# A minibinder against the strand surface of a pyrophosphokinase

The binder covered a surface of 2-amino-4-hydroxy-6-hydroxymethyldihydropteridine pyrophosphokinase, from Gammaproteobacteria, formed by an exposed β-strand, its neighbouring loops and an adjacent helix. All complexes described here were modelled, and the binding outcomes were predicted from them rather than measured.

Target sequence: MDWYYLSLGANIEPENHLQKAIETIIEKFGAAFLSPIVQTQPCNINTSNVFLNAVMIIRTDLAPDDLKAYFVELEEQEGRDRTDPLSSQKDRPLDIDILSVSDKLSVEPFTTSEEPYTRICIEAAQGAKANTHAISVLGHLTSDRAATIHFDHGGSHIFIVEDRPDSLLQNLETALCSK

Starting minibinder, of 94 residues: MKRTREERERARKQFEEDRAYLEAAVRNHRRRLAERGLPPSEEQERADDADLERFIAVLEALADSDDPGREVRLRLTLGDSEGESTTITFYNLR

Backbone model:
Amino acid sequence: MDWYYLSLGANIEPENHLQKAIETIIEKFGAAFLSPIVQTQPCNINTSNVFLNAVMIIRTDLAPDDLKAYFVELEEQEGRDRTDPLSSQKDRPLDIDILSVSDKLSVEPFTTSEEPYTRICIEAAQGAKANTHAISVLGHLTSDRAATIHFDHGGSHIFIVEDRPDSLLQNLETALCSK
Amino acid sequence: MKRTREERERARKQFEEDRAYLEAAVRNHRRRLAERGLPPSEEQERADDADLERFIAVLEALADSDDPGREVRLRLTLGDSEGESTTITFYNLR
């Protein structure tokens, strides 16, 4: 079982698409680290769409190719049409990228990422001022703080801890690695 | 709604897991404070312990209830002298 570092973005109905994606991921994998949701500025192209970004950490025994296939399927469920030959030229309702995989748990894959939106999300989790945006995740309204979210499908309950990332990663490792 | 013996045993096991998660989060919060040289006052520690005891009592009552279908939200906030906090929230979903 390895730790997977995820970058999520949306610019078509981004609150709705991010909420569904994050909830689906938490329900499938049982627990996750979730950064604040950050609204980013549009670039200098003609779009009026709001961009929202977040980063997540999950743990799974799925191989990288199988996890990627799962995320491709999730993106298609949210309205991504990869059979459209112009799809690369259009706004996307949901993007989920696997940034890295590791047997070690840290924030380093986010803080050293070449993607500025990834760095903005983890820096916000570490206390940097950011334009955070609240969305609902399994009945919990997100805040300007990062969280670990634990979902037990068999018991139908959710535990959420909001704290600094170093404490949250310790909670996540304790919950999923059981000592 | 009436629970079977098996359902009651599952609910009790789940309570023990929930308590362990909660106690781990509280322990991690306290360890962080100790590492920063900011142990809570005796008064704060007693208040936090009282809040934790109430939180656990509600989780246990849910596990022992014959009516598990009600949604319950519990919140525990553990502060420090730097104005940061650890917030723990539990939702019991239908």

The binder's second strand paired with the target backbone, joining T87, T89 and Y91 to target E162, I160 and I158. Side chains from this strand and two binder helices gathered around target F159. Each variant was made from, and compared with, the best design so far, termed the parent sequence.

## The helices and the pairing strand

The L22T/F55M variant was predicted to bind on par with the parent sequence and was not retained. Binder position 22, in the first helix, made no stable contact with either side chain. In the second helix, methionine lay against target F159 as phenylalanine had, although the binder sat differently.

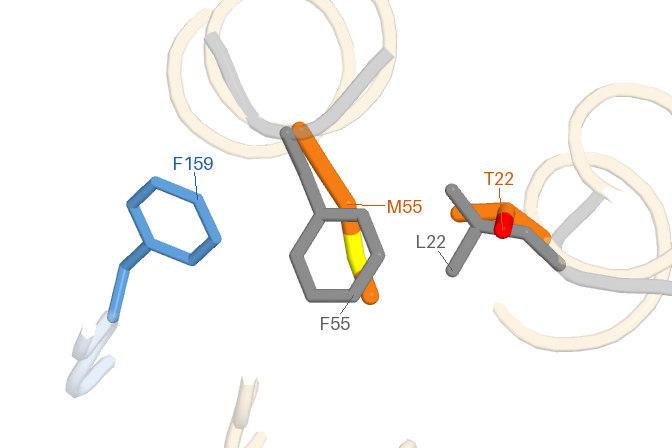
L22T/F55M near target F159, with old side chains gray, new ones orange and target residues blue. Each close-up shows one of several predicted models, with close polar atoms joined by dashes; a bond that most other predictions lack is treated as absent in the text.

The T86Y/R94L substitutions greatly reduced predicted affinity. Binder T86, in the pairing strand, had hydrogen-bonded to target D163, while terminal R94 had only grazed target S156. The variant could not be placed reliably, so its contacts offered no explanation.

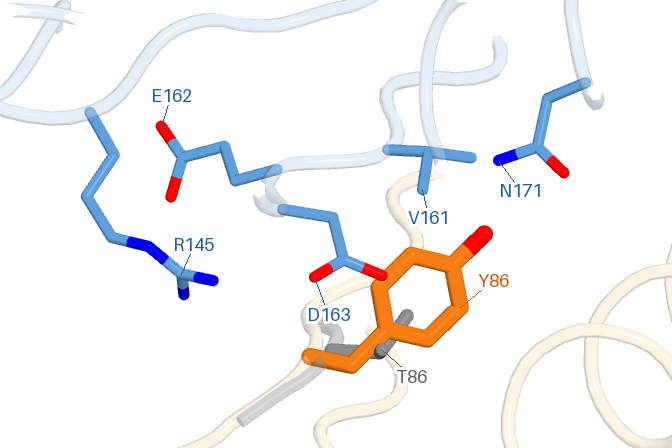
T86Y, overlaid on the earlier pose, among target R145, V161, E162, D163 and N171.

A57G/F90R left the binder's modelled hold looser. Helical position 57 made no lasting contact before or after. Binder F90, in the pairing strand, had rested on target H157 and F159, whereas arginine found no steady partner in the altered pose. Lost aromatic packing was a plausible cause, although glycine might also have destabilised the helix.

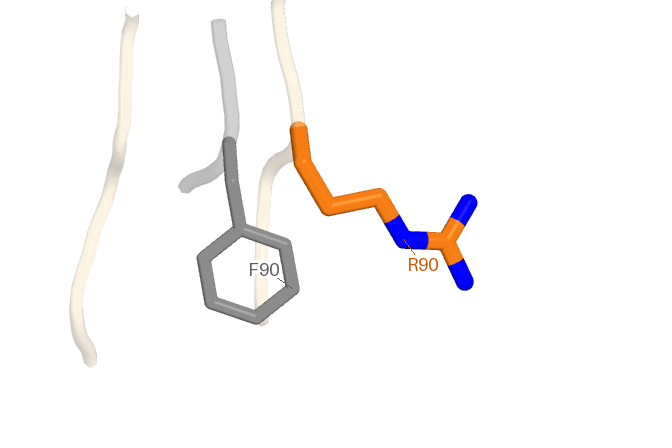
F90R, with the old binder overlaid on the new pose.

In comparison to the parent sequence, the binder carrying L93F showed a gain in predicted affinity, and the mutation was carried forward. This terminal loop residue kept its backbone hydrogen bond to target S156, while its packing moved from S156 and I158 to F151, H157 and I158. The larger ring probably covered this partly aromatic patch better, offsetting packing lost by binder D18 and I88.

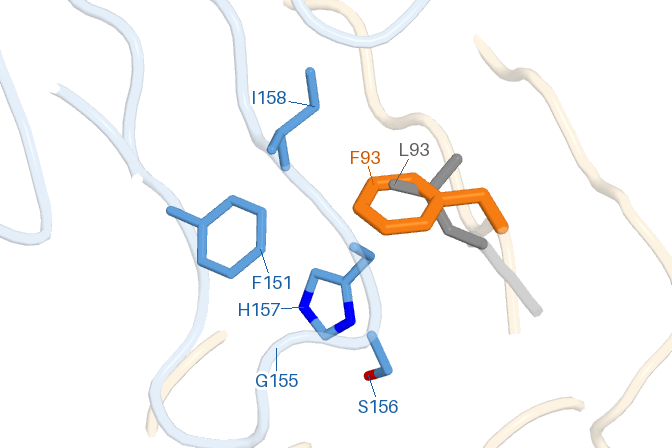
L93F beside target F151, S156, H157 and I158.

## The face of the first helix

Where Q14E/A25V was introduced, computed affinity climbed sharply, and both mutations entered the parent sequence. Binder A25 had scarcely reached target N171, but valine packed against both N171 and V161. Binder position 14 exchanged glancing contacts for a negative charge near the similarly charged target D152. The added nonpolar packing offered the readier explanation, but neither mutation was tested alone.

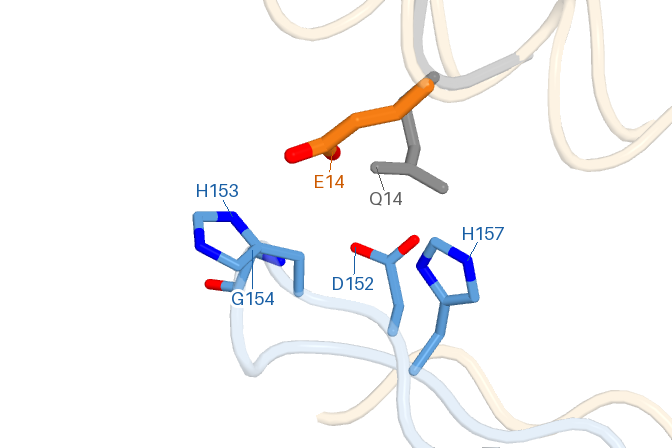
Q14E beside target D152, H153, G154 and H157.

The D18N/Y21I variant was expected to bind more weakly than the parent sequence. Binder N18 kept the hydrogen bond to target H157 and removed a like charge near D152. Isoleucine, however, reached only target H150, where binder Y21 had spanned F159, T174 and A175. Losing that broad ring may have outweighed any electrostatic relief.

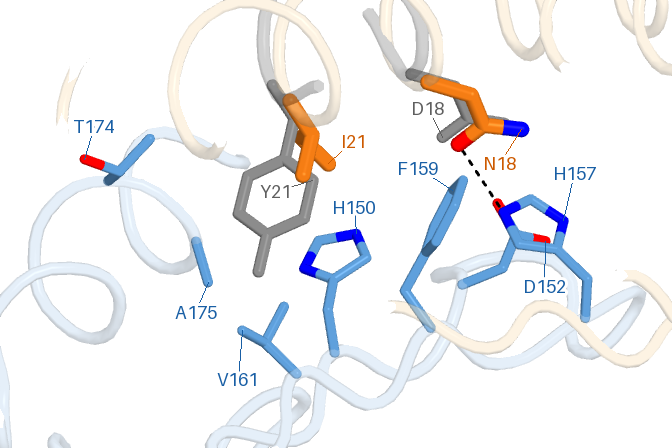
D18N/Y21I with target H150, D152, H157, F159, T174 and A175.

## The strands and the terminal loop

The R73T/F93T substitutions strongly reduced predicted affinity. Binder F93 had contacted target L138 and S156 through I158, none of which the small, polar threonine held. The binder shifted, and T73 in its first strand formed a backbone hydrogen bond with target E162, which evidently did not compensate.

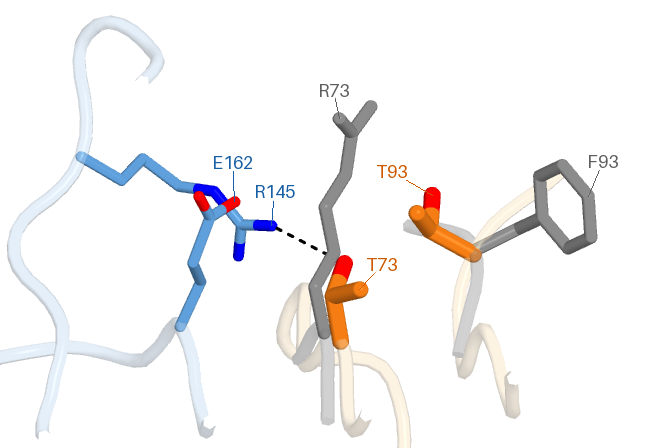
R73T/F93T in overlaid binders, with target R145 and E162.

T86Y/F93N left the modelled grip much looser. Binder Y86 lost the hydrogen bond to target D163, and N93 lost the contacts of the phenylalanine. As the pose moved, binder Y21, N28 and L59 also gave up contacts, suggesting that changes near the strand's ends could disturb the helices too.

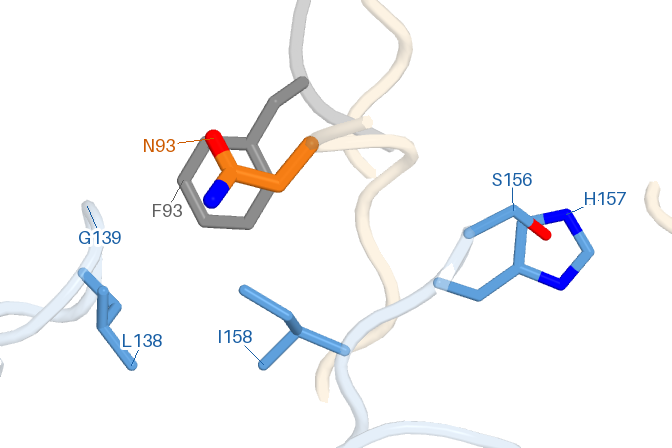
F93N near target L138, G139, S156, H157 and I158.

## The nonpolar centre and its flanks

Relative to the parent sequence, the binder carrying L22V/G79T gained predicted affinity, and both mutations were kept. Binder L22 by now touched target F159, as did valine, while position 79 in the first strand had no stable contact in either form. Elsewhere, binder E14 moved away from target D152 and, with E17, engaged target H153. The benefit therefore appeared indirect and could not be assigned to either mutation.

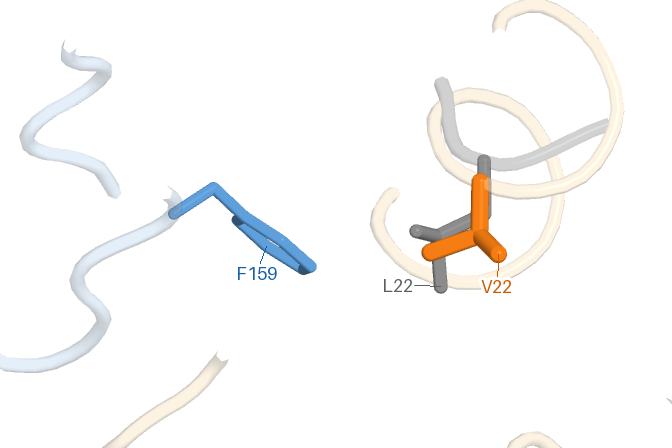
L22V beside target F159.

With R5P/S85T, computed affinity was essentially preserved, and the parent sequence stood. Binder position 5, early in the first helix, engaged the target in neither form. In the pairing strand, T85 kept a backbone hydrogen bond to target R145 and added further hydrogen bonding to it, without evident benefit.

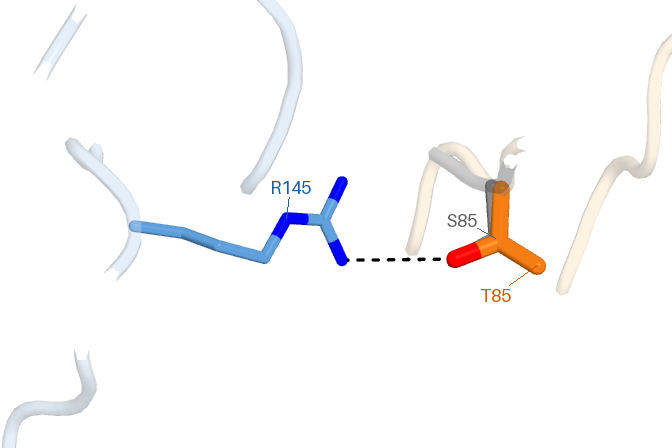
S85T beside target R145.

The Y21F/S85T variant was predicted to match the parent sequence and was not adopted. Binder F21 retained packing against target F159, T174 and A175 and also reached H150 and V161, while T85 behaved as before. The ring at position 21 thus seemed more important than its hydroxyl.

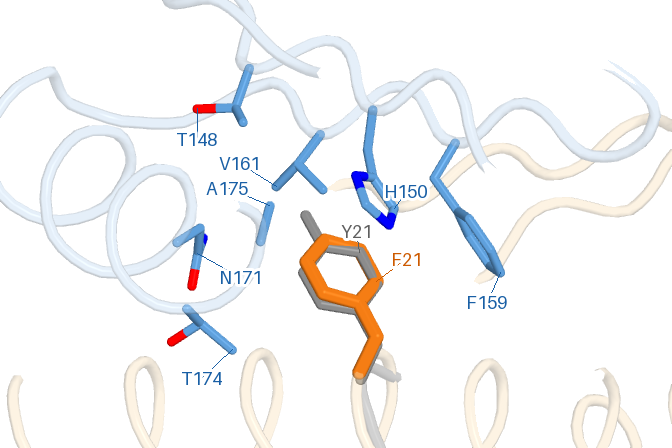
Y21F among target H150, F159, V161, T174 and A175.

The R75Y/I88E substitutions lowered predicted affinity substantially. In the binder's strands, R75 had formed a salt bridge with target E162, and I88 had covered target V161. The variant docked differently, with Y75 against target H140, I160 and E162, and E88 lacking a stable partner. Both the broken ion pair and a charge at a nonpolar site could have contributed.

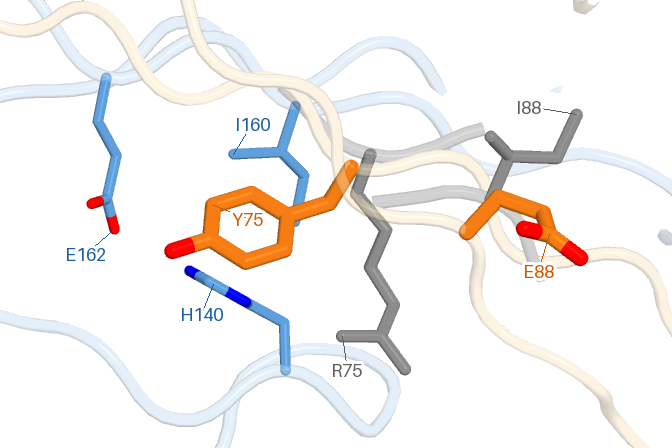
R75Y/I88E in overlaid binders, with target H140, I160 and E162.

Y21F/L59M left the modelled hold about as it was, and neither mutation was kept. Binder F21 repeated its broader packing, and M59 in the second helix reached target F159, which L59 no longer contacted. Further packing around this already covered residue apparently added little.

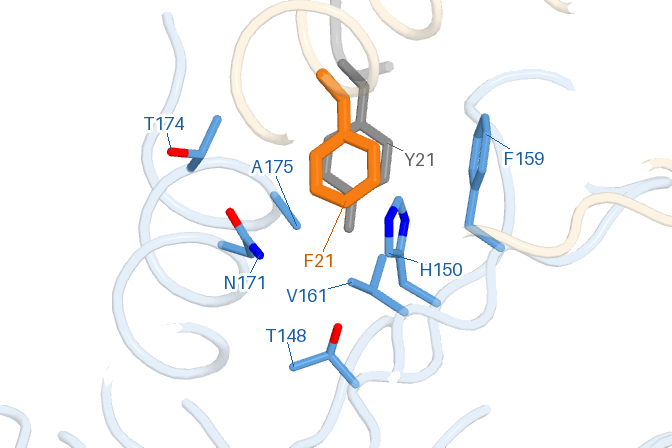
Y21F with target T148, H150, F159, V161, N171, T174 and A175.

## The charged loop beyond the target strand

Compared with the parent sequence, the binder carrying T86E showed a large loss of predicted affinity. The contact with target D163 disappeared, the pose shifted, and binder E14, V25 and Y91 lost interactions. This single mutation isolated position 86. Repulsion from D163 was plausible, but since tyrosine also failed to hold that contact, the compact shape and hydroxyl of threonine probably mattered too.

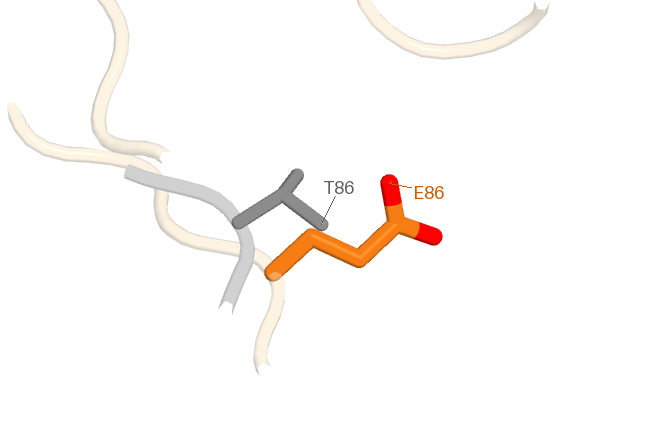
T86E, with the old binder overlaid on the new pose.

Where L33Y/D80E was made, computed affinity held roughly level, leaving the parent sequence in place. Binder L33, in the first helix, had packed against target R164, and D80, in the first strand, had formed a salt bridge with it. Both interactions vanished and Y33 merely brushed target D163, suggesting that these contacts were dispensable.

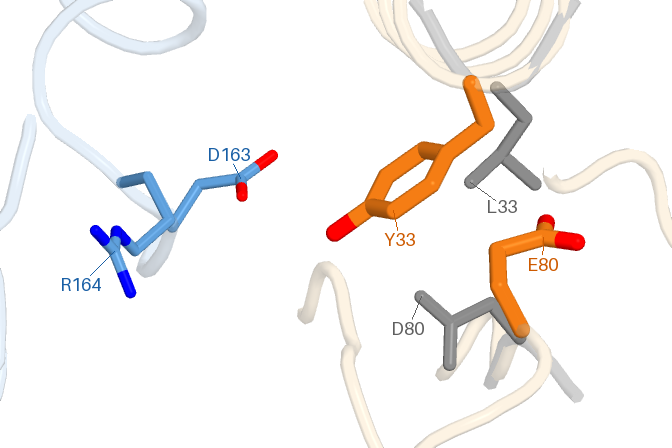
L33Y/D80E near target D163 and R164.

## The binder's terminus and the target histidines

The A24G/R94G variant was expected to bind less strongly than the parent sequence. Binder R94 by now formed a salt bridge with target E27 and lay against L138 and F151; glycine did neither. In the first helix, position 24 lost a faint contact with target T174, and E14 and E17 released target H153.

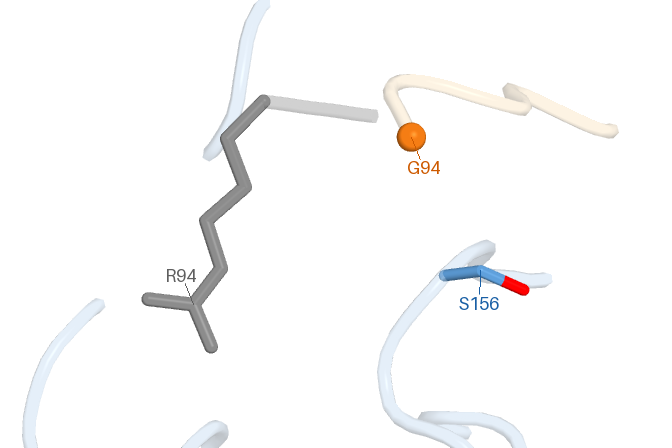
R94G in overlaid binders, beside target S156.

The E17R/F90N substitutions markedly reduced predicted affinity. Binder position 17 lost its packing against target H153, position 90 no longer held H157 and F159, and the pose shifted. This agreed with the earlier F90R variant in suggesting a need for a nonpolar ring, although neither variant isolated it.

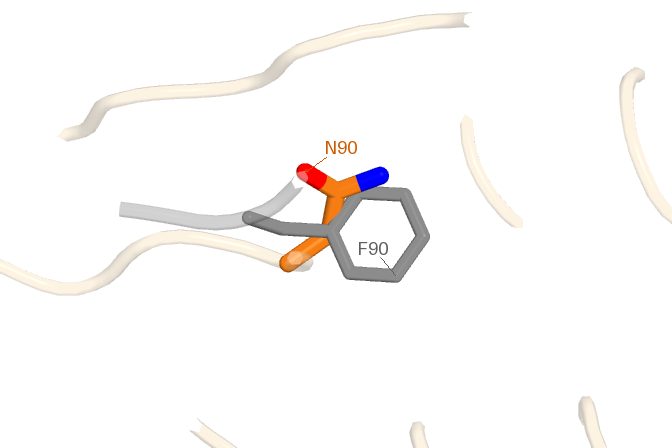
F90N, with the old binder overlaid on the new pose.

E82A/R94G loosened the modelled hold. Binder loop position 82 had no persistent contact before or after. G94 made a backbone hydrogen bond to target S156 but lacked the arginine's salt bridge and packing, and binder E14 and E17 again left target H153. The recurrence implicated R94G, though it was never tested alone.

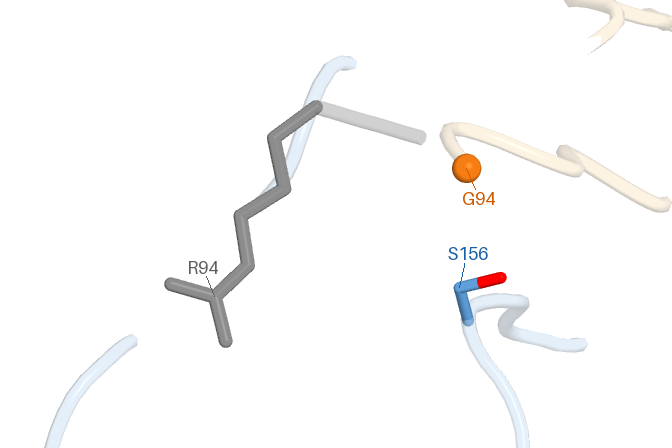
R94G and target S156, with the two binders overlaid.

## What the surface favoured

The best design combined Q14E/L22V/A25V/G79T/L93F. It was predicted to bind far better than the starting design, and its interface was modelled with confidence.

Final sequence: MKRTREERERARKEFEEDRAYVEAVVRNHRRRLAERGLPPSEEQERADDADLERFIAVLEALADSDDPGREVRLRLTLTDSEGESTTITFYNFR

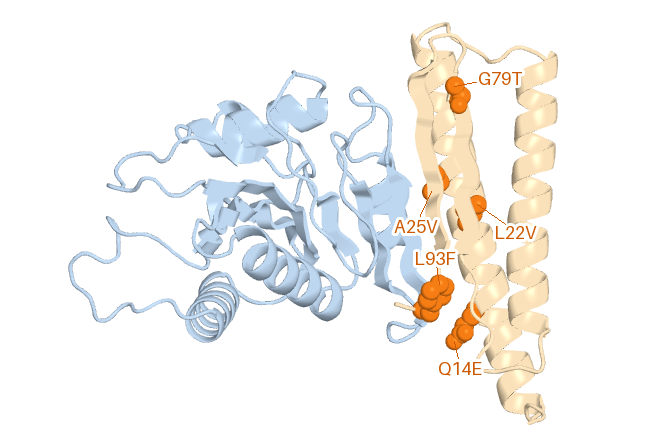
The final complex, with the target pale blue, the binder pale orange and side chains differing from the start as orange spheres.

The predictions favoured a binder strand paired along target I158 to E162, carrying threonine at 86 for D163, a nonpolar residue at 88 for V161 and an aromatic ring at 90 for H157 and F159. On the first helix, they favoured tyrosine or phenylalanine at 21 and compact nonpolar residues at 22 and 25, over target F159 and V161. At the terminus, they preferred arginine at 94 near target E27 and phenylalanine at 93, although the latter made no steady contact in the final model. Only the preferences at 86 and 93 rested on single mutations.

The changes to avoid, by these predictions, were acidic or bulky residues at binder position 86, polar or charged residues at 88, 90 and 93, and glycine at 94. Extra hydrogen bonding to target R145 and further packing on F159 from the second helix brought no computed gain.